# Editing a nanobody against an HTH luxR-type domain-containing protein

The target was an HTH luxR-type domain-containing protein from Burkholderiaceae.

Target sequence: MHVGNSTGRHRPKALPSVHSPPAKASLSARELTIAQLVISGRSSKEIAKALAISPATVRKHRENIFRRVGVHSAVQLSVWWSQP

Starting nanobody, numbered sequentially along the chain: QVQLVESGGGSVQAGGSLRLSCAASGSNFSIYSFGWYRQAPGKQRELVAAISSYGRTLYADFVKGRFTISRDNAKNTVYLQMNSLKPEDTAVYYCKATLWRGLGGRILEEYWGQGTQVTVSS

The predicted pose of the binder on its target:
Amino acid sequence: MHVGNSTGRHRPKALPSVHSPPAKASLSARELTIAQLVISGRSSKEIAKALAISPATVRKHRENIFRRVGVHSAVQLSVWWSQP
Amino acid sequence: QVQLVESGGGSVQAGGSLRLSCAASGSNFSIYSFGWYRQAPGKQRELVAAISSYGRTLYADFVKGRFTISRDNAKNTVYLQMNSLKPEDTAVYYCKATLWRGLGGRILEEYWGQGTQVTVSS
């Protein structure tokens, strides 16, 4: 059982700052469509079916979307869009 | 039930500016996300810019910083400020309202305006 604060202990090197994603982003027309579907909770398989493309292609677009918005997951994209 | 009415379209010379307005009525404006779409003759309708209920914005790359989407919750209005207009921007512009179920939720409601014509001459 670990109890108490470690006063005076060496603190780990600070983690890199988590920067807030920018308030705006620019995407290709296809990626803009896919981003809205990801925000709506659609899986890569569902998006692929809706757009008649492969799930692998959807995953590649998702990677680009996340990079351009500055997030790392579909959950983070949805939070960025839907939360202050 | 939301009703959307676009205005502010018209004819302008290349390099000019226009400000489109989308007035919304019939529901709580502040919970909706909005988008501006455009459709040129013979082309598919395409998303130009979108704004969430909390003010996050997404733009199509072809906008290249020339357009700005904004919202005024007190006036129940969404705007598209269009600067440095090009003949290629000629289209009917449509406003869309979207309500999401919640975080990661599916679309619950979707409404379209009637459109407003933008014509950019050389």

All structures and binding effects described here were computed, and none was tested by experiment.

## 1. Arg106Tyr

The starting nanobody served as the first reference. Tyrosine replaced its CDR3 residue Arg106, which formed a salt bridge with target Glu46 while lying near the like-charged target Arg42. Predicted affinity fell sharply, and the mutant could not be placed reliably. The salt bridge probably mattered more than the neighboring repulsion.

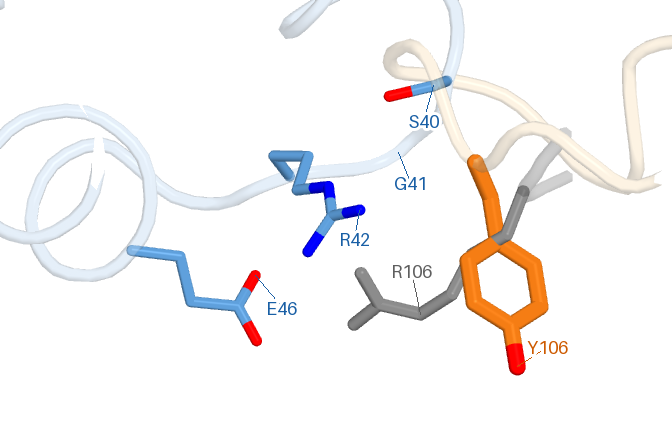
Arg106Tyr overlaid on the reference pose, with the old side chain gray, the new one orange, and target residues including Arg42 and Glu46 blue. Only one of the repeated predictions is pictured each time, with dashes for its possible hydrogen bonds; the discussion ignores those that don't recur across predictions.

## 2. Arg56Met

In CDR2, Arg56 lay against target Ala23, Trp80 and Trp81 and hydrogen-bonded to the Trp80 backbone. With methionine there, computed binding went down steeply, and no dependable binding mode emerged. Methionine is also long and flexible, suggesting that arginine's charged, polar tip mattered.

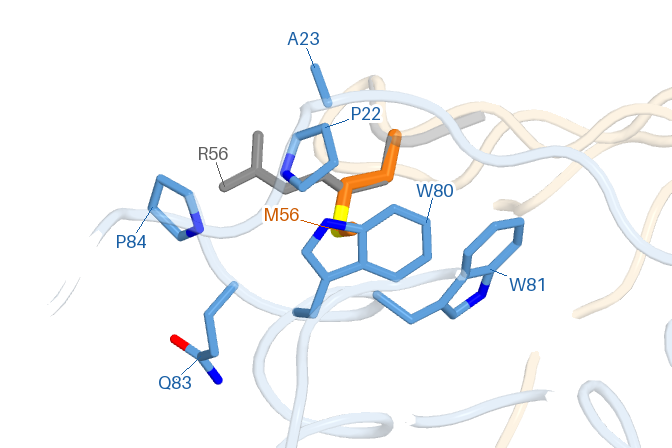
Arg56Met overlaid on the reference pose, near target Ala23, Trp80 and Trp81.

## 3. Tyr54Gly

This edit removed a CDR2 ring that rested on target Ser82, Gln83 and Pro84. Predicted affinity rose, and the mutant became the reference. Gly54 only grazed Gln83 and Pro84, but binder Arg56 traded its hydrogen bond to target Trp80 for bonds to Gln83 and the Pro84 backbone. Removing the ring may have let the target's tail reach the arginine.

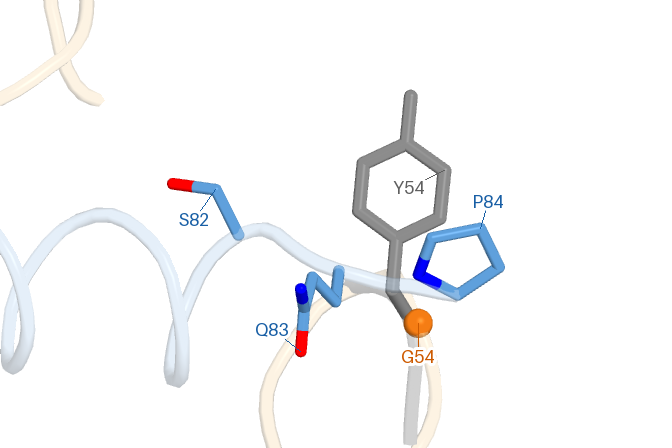
Tyr54Gly beside target Ser82, Gln83 and Pro84.

## 4. Ser53Glu

Ser53 in CDR2, which had no lasting contact with the target, became glutamate. The mutant underperformed in silico. Glu53 merely brushed target Ser82, although binder Ile107 gained contact with target Ser40. An unpaired negative charge at the interface edge may have been costly.

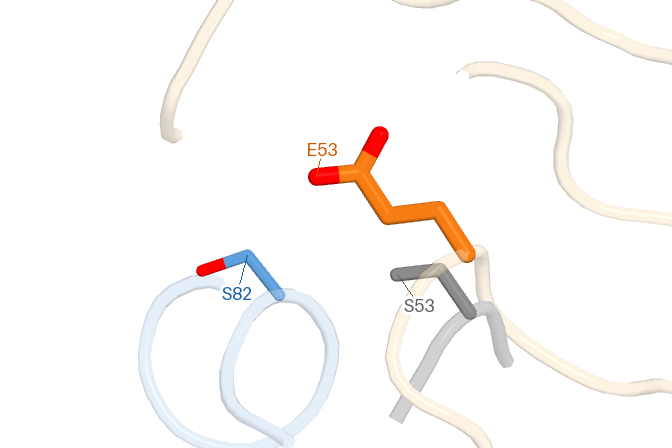
Ser53Glu beside target Ser82.

## 5. Arg56Ile

Isoleucine replaced binder Arg56, which now touched target Ala23, Trp80, Trp81 and Gln83 and hydrogen-bonded to Gln83 and the Pro84 backbone. The edit was predicted to diminish binding greatly, leaving the complex uncertain. A short, branched hydrocarbon probably could not reproduce arginine's reach or polarity.

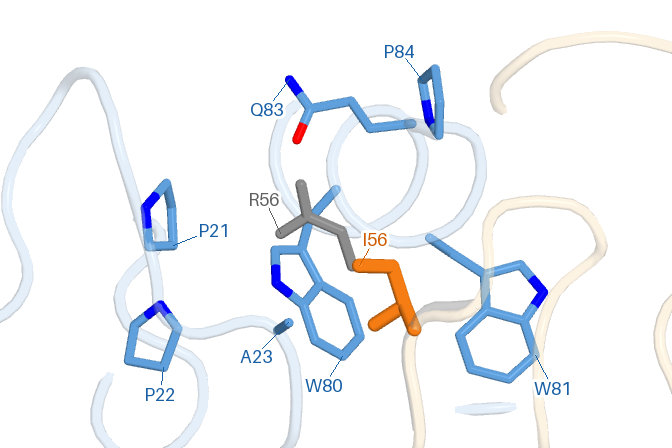
Arg56Ile overlaid on the reference pose, near target Trp80, Gln83 and Pro84.

## 6. Leu58Ile

Leu58 of CDR2, nestled among target Ala25, Leu27, Leu32, Trp80 and Trp81, was changed to its isomer. Predicted affinity fell steeply, with no trustworthy placement. Isoleucine is similarly hydrophobic but branches nearer the backbone, so this patch seemed to demand a particular shape.

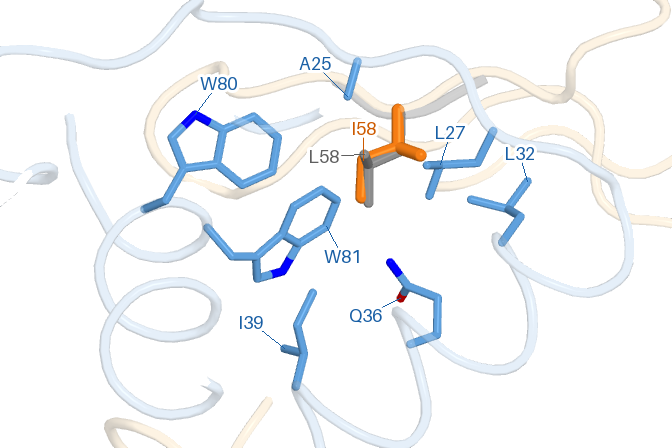
Leu58Ile among target Ala25, Leu27, Leu32, Trp80 and Trp81.

## 7. Ser33Asp

Aspartate replaced CDR1 Ser33, which only skimmed target Trp81 in the reference. Computed binding went down. Asp33 pressed against Trp81 and hydrogen-bonded to it, and binder Arg56 gained a bond to the target Pro22 backbone, but binder Asp61 lost its bond to target Ser26. Partly burying a larger, charged group may have outweighed the gains.

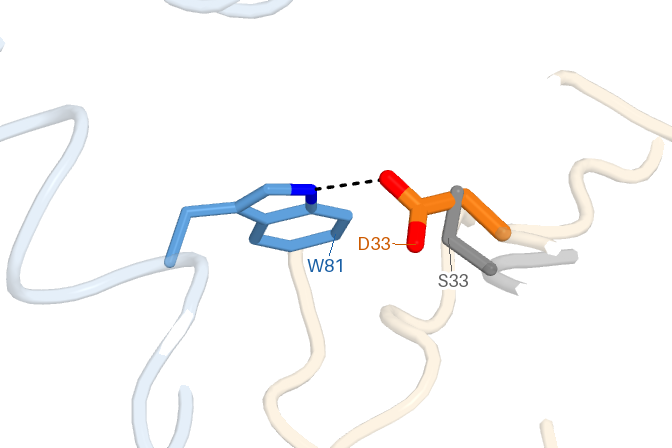
Ser33Asp next to target Trp81.

## 8. Leu103Gly

Leu103 in CDR3 leaned on target Ser78 and Val79. When it became glycine, predicted affinity fell. Gly103 made only faint contact with target Ser78 and Ser82, while binder Trp100 picked up target Gln36. Lost hydrophobic packing and a looser loop were plausible causes.

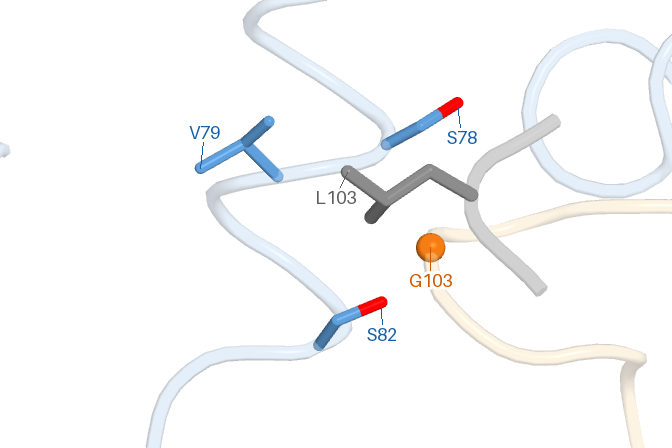
Leu103Gly with target Ser78, Val79 and Ser82.

## 9. Thr57Ser

Serine replaced CDR2 Thr57, whose backbone hydrogen-bonded to the backbone of target Ala23 and Ala25. The mutant outperformed the reference in silico and took its place. Ser57 kept that pairing, and binder Trp100 gained contact with target Trp81. The local contacts did not explain the benefit of losing a methyl group.

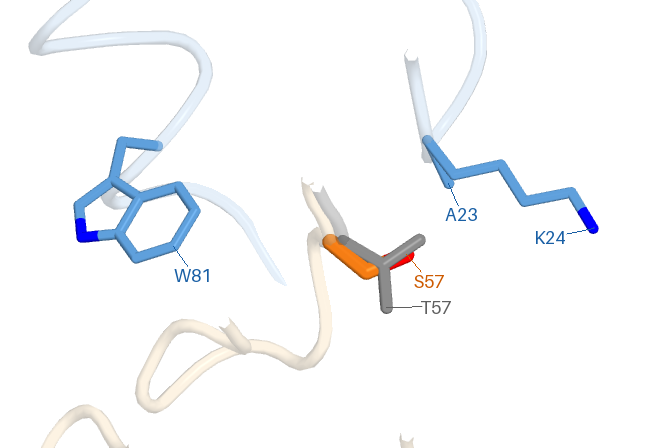
Thr57Ser near target Ala23, Lys24 and Trp81.

## 10. Arg101Ser

Arg101 in CDR3 made no persistent target contact. Changing it to serine was predicted to diminish binding. Serine did not engage the target either, so any explanation was indirect, perhaps involving loop shape or overall charge.

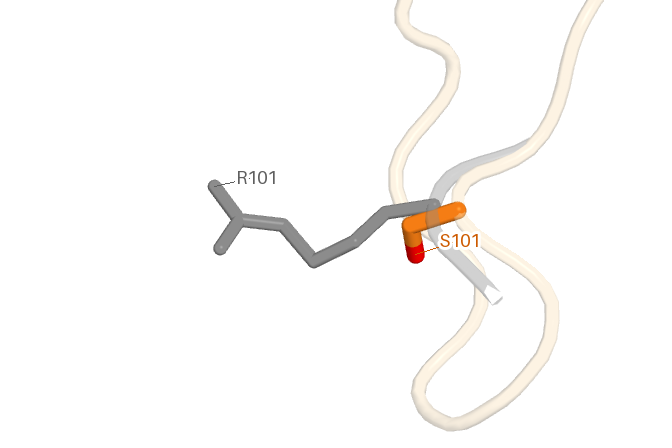
Arg101Ser, with no target residue close enough to be drawn.

## 11. Ser52Phe

Phenylalanine replaced CDR2 Ser52, which sat against target Trp81 and hydrogen-bonded to its backbone. Computed binding went far down, and the mutant found no convincing position. The ring could not make serine's hydrogen bond and was probably too bulky.

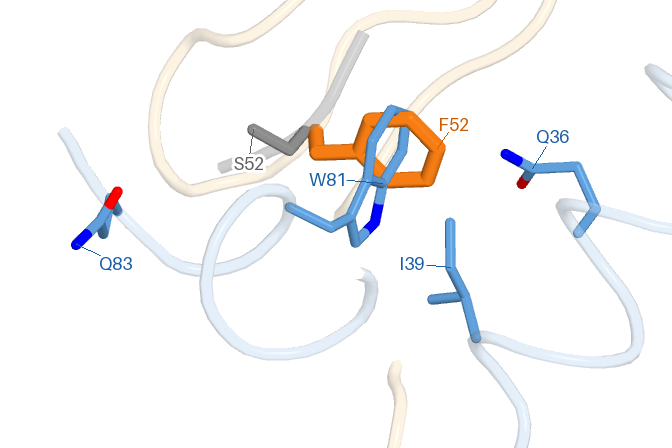
Ser52Phe overlaid on the reference pose, near target Gln36, Ile39, Trp81 and Gln83.

## 12. Gly54Asp

Binder Gly54, in glancing contact with target Gln83 and Pro84, became aspartate. Predicted affinity fell sharply. Asp54 rested on Gln83, and binder Leu103 lost contact with target Ser78. Like tyrosine, aspartate may have crowded the target's tail, with its negative charge adding a further penalty.

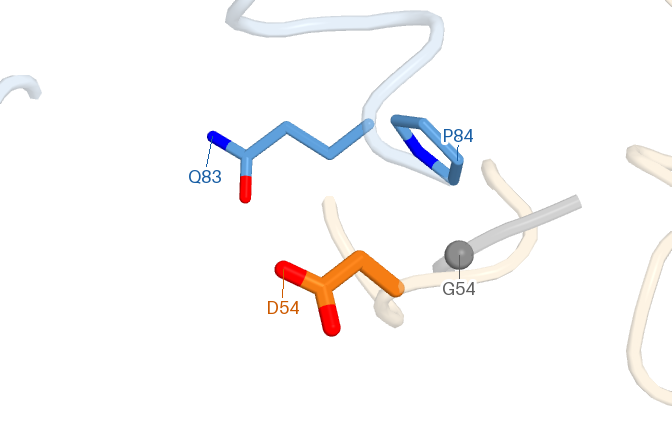
Gly54Asp beside target Gln83 and Pro84.

## 13. Arg56Phe

In the current reference, binder Arg56 hydrogen-bonded to the backbones of target Pro21 and Pro84 and lay against Ala23, Trp80, Trp81 and Gln83. The phenylalanine mutant underperformed by a wide margin in silico, and its placement was unreliable. A rigid, nonpolar ring seemed a poor substitute, even beside tryptophans.

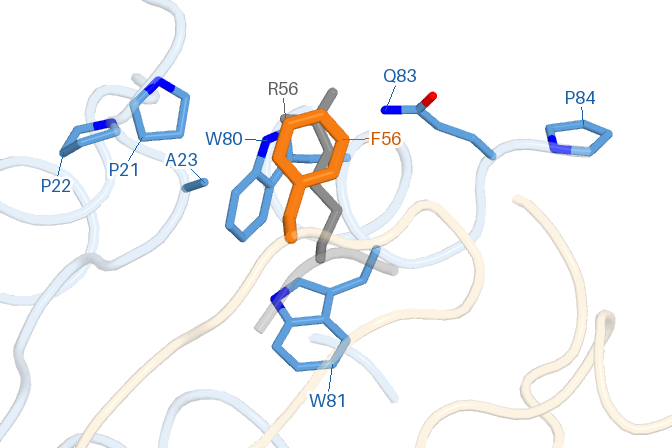
Arg56Phe among target Pro21, Trp80, Trp81 and Pro84.

## 14. Arg56Gln

Glutamine replaced the same binder arginine, the link between target Pro21 and Pro84. Computed binding went down. Gln56 retained contact with target Ala23, Trp80 and Trp81 but lost the hydrogen bonds and the Gln83 contact. Flexible and polar, though shorter and neutral, it appeared to be a partial stand-in.

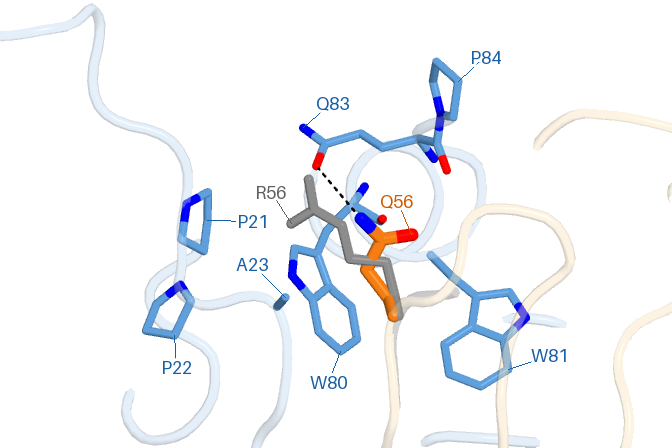
Arg56Gln near target Ala23, Trp80 and Trp81.

## 15. Arg56Pro

Binder Arg56, with its packing around target Trp80 and Trp81, was next exchanged for proline. Predicted affinity fell drastically, and no clear arrangement of the complex emerged. Proline lacks arginine's reach and may also have distorted the adjacent backbone pairing.

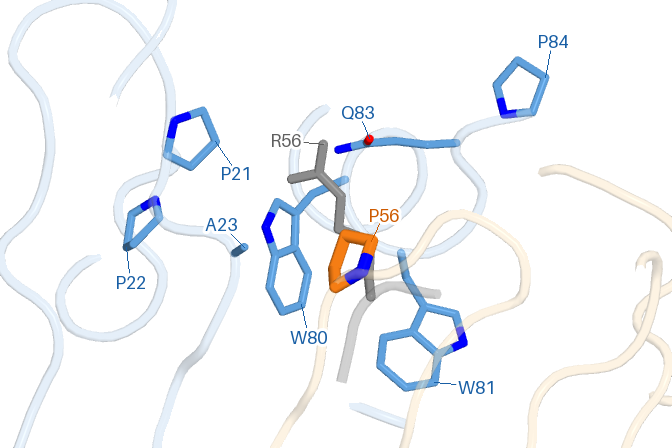
Arg56Pro with target Pro21, Ala23, Trp80 and Trp81.

## 16. Arg56His

Histidine took the place of binder Arg56 between target Pro21 and Pro84. The edit was predicted to diminish binding severely. His56 touched target Ala23, Trp80 and Pro84 and hydrogen-bonded to the Trp80 and Gln83 backbones, but no longer reached Pro21 or Trp81. The new bonds apparently could not make up for arginine's length, flexibility and charge.

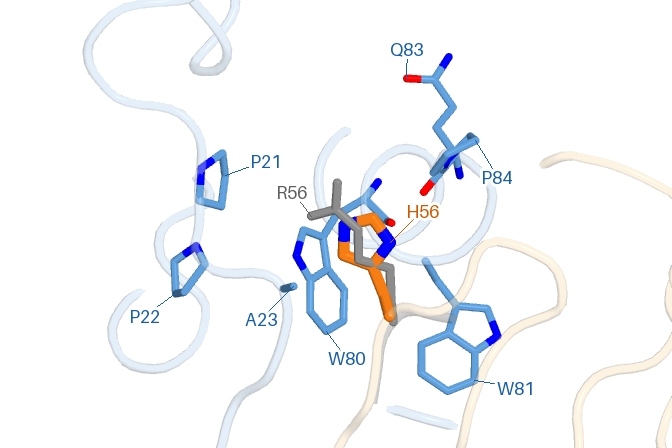
Arg56His near target Ala23, Trp80, Gln83 and Pro84.

## 17. Trp100Arg

Arginine replaced CDR3 Trp100, which lay across target Ile39, Ser40 and Trp81. Predicted affinity rose greatly, and this mutant became the reference. Arg100 kept the packing against Ile39 and Ser40 and added hydrogen bonds to target Gln36 and Ser40. Its hydrocarbon stem and polar tip probably suited this partly polar helix face better than the indole did.

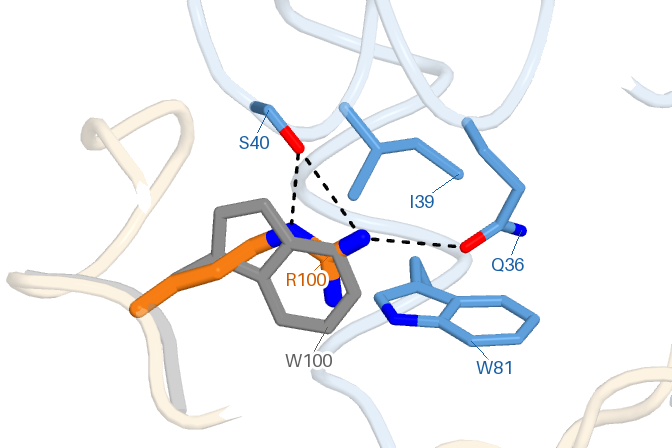
Trp100Arg with target Gln36, Ile39, Ser40 and Trp81.

## 18. Ser33Leu

Binder Ser33, still in marginal contact with target Trp81, became leucine. The mutant heavily underperformed in silico. Leu33 also scarcely met Trp81, while binder Arg100 lost its hydrogen bonds to target Gln36 and Ser40. The added bulk may have displaced that arginine; both edits at position 33 suggested a preference for a small, neutral residue.

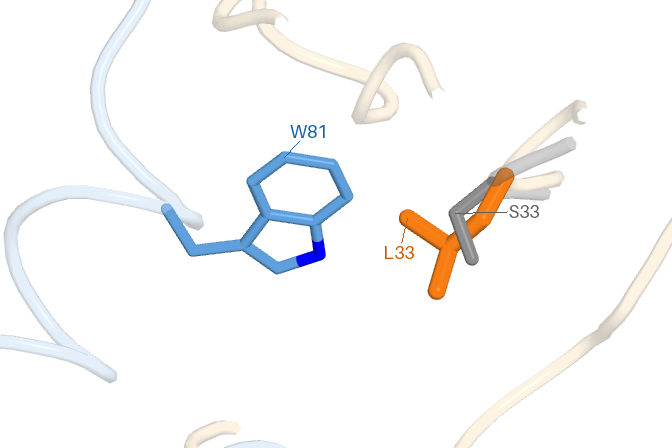
Ser33Leu next to target Trp81.

## The final design and what the predictions favored

The best design carried Tyr54Gly, Thr57Ser and Trp100Arg. It far outperformed the starting nanobody in silico, and its interface was modeled with confidence.

Final sequence: QVQLVESGGGSVQAGGSLRLSCAASGSNFSIYSFGWYRQAPGKQRELVAAISSGGRSLYADFVKGRFTISRDNAKNTVYLQMNSLKPEDTAVYYCKATLRRGLGGRILEEYWGQGTQVTVSS

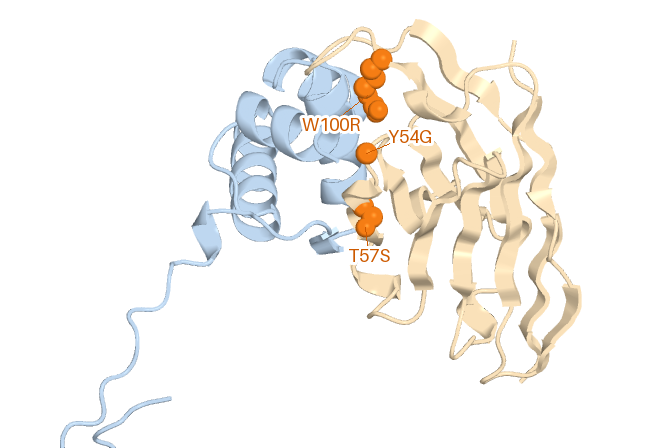
The final complex, with the target pale blue, the binder pale orange, and the edits Tyr54Gly, Thr57Ser and Trp100Arg as orange spheres.

CDR2 carried much of the modeled interface. The backbones of binder Ser57 and Tyr59 paired with the target stretch from Ala23 to Leu27, and framework Asp61, never edited, extended that pairing and formed a salt bridge with target Arg68. Around target Trp81, the predictions favored small serines at binder positions 33 and 52, leucine's exact shape at 58, and arginine over every alternative tried at 56. They also preferred glycine at 54 and serine at 57.

In CDR3, they favored arginine at 100 for target Gln36 and Ser40, hydrophobic leucine at 103 for target Ser78 and Val79, and arginine at 106 for target Glu46. Binder Arg101 was preferred to serine despite lacking steady contact.

The predictions disfavored acidic residues at binder positions 33, 53 and 54, bulk at 33, 52 and 54, and the loss of arginine at 56, 101 or 106.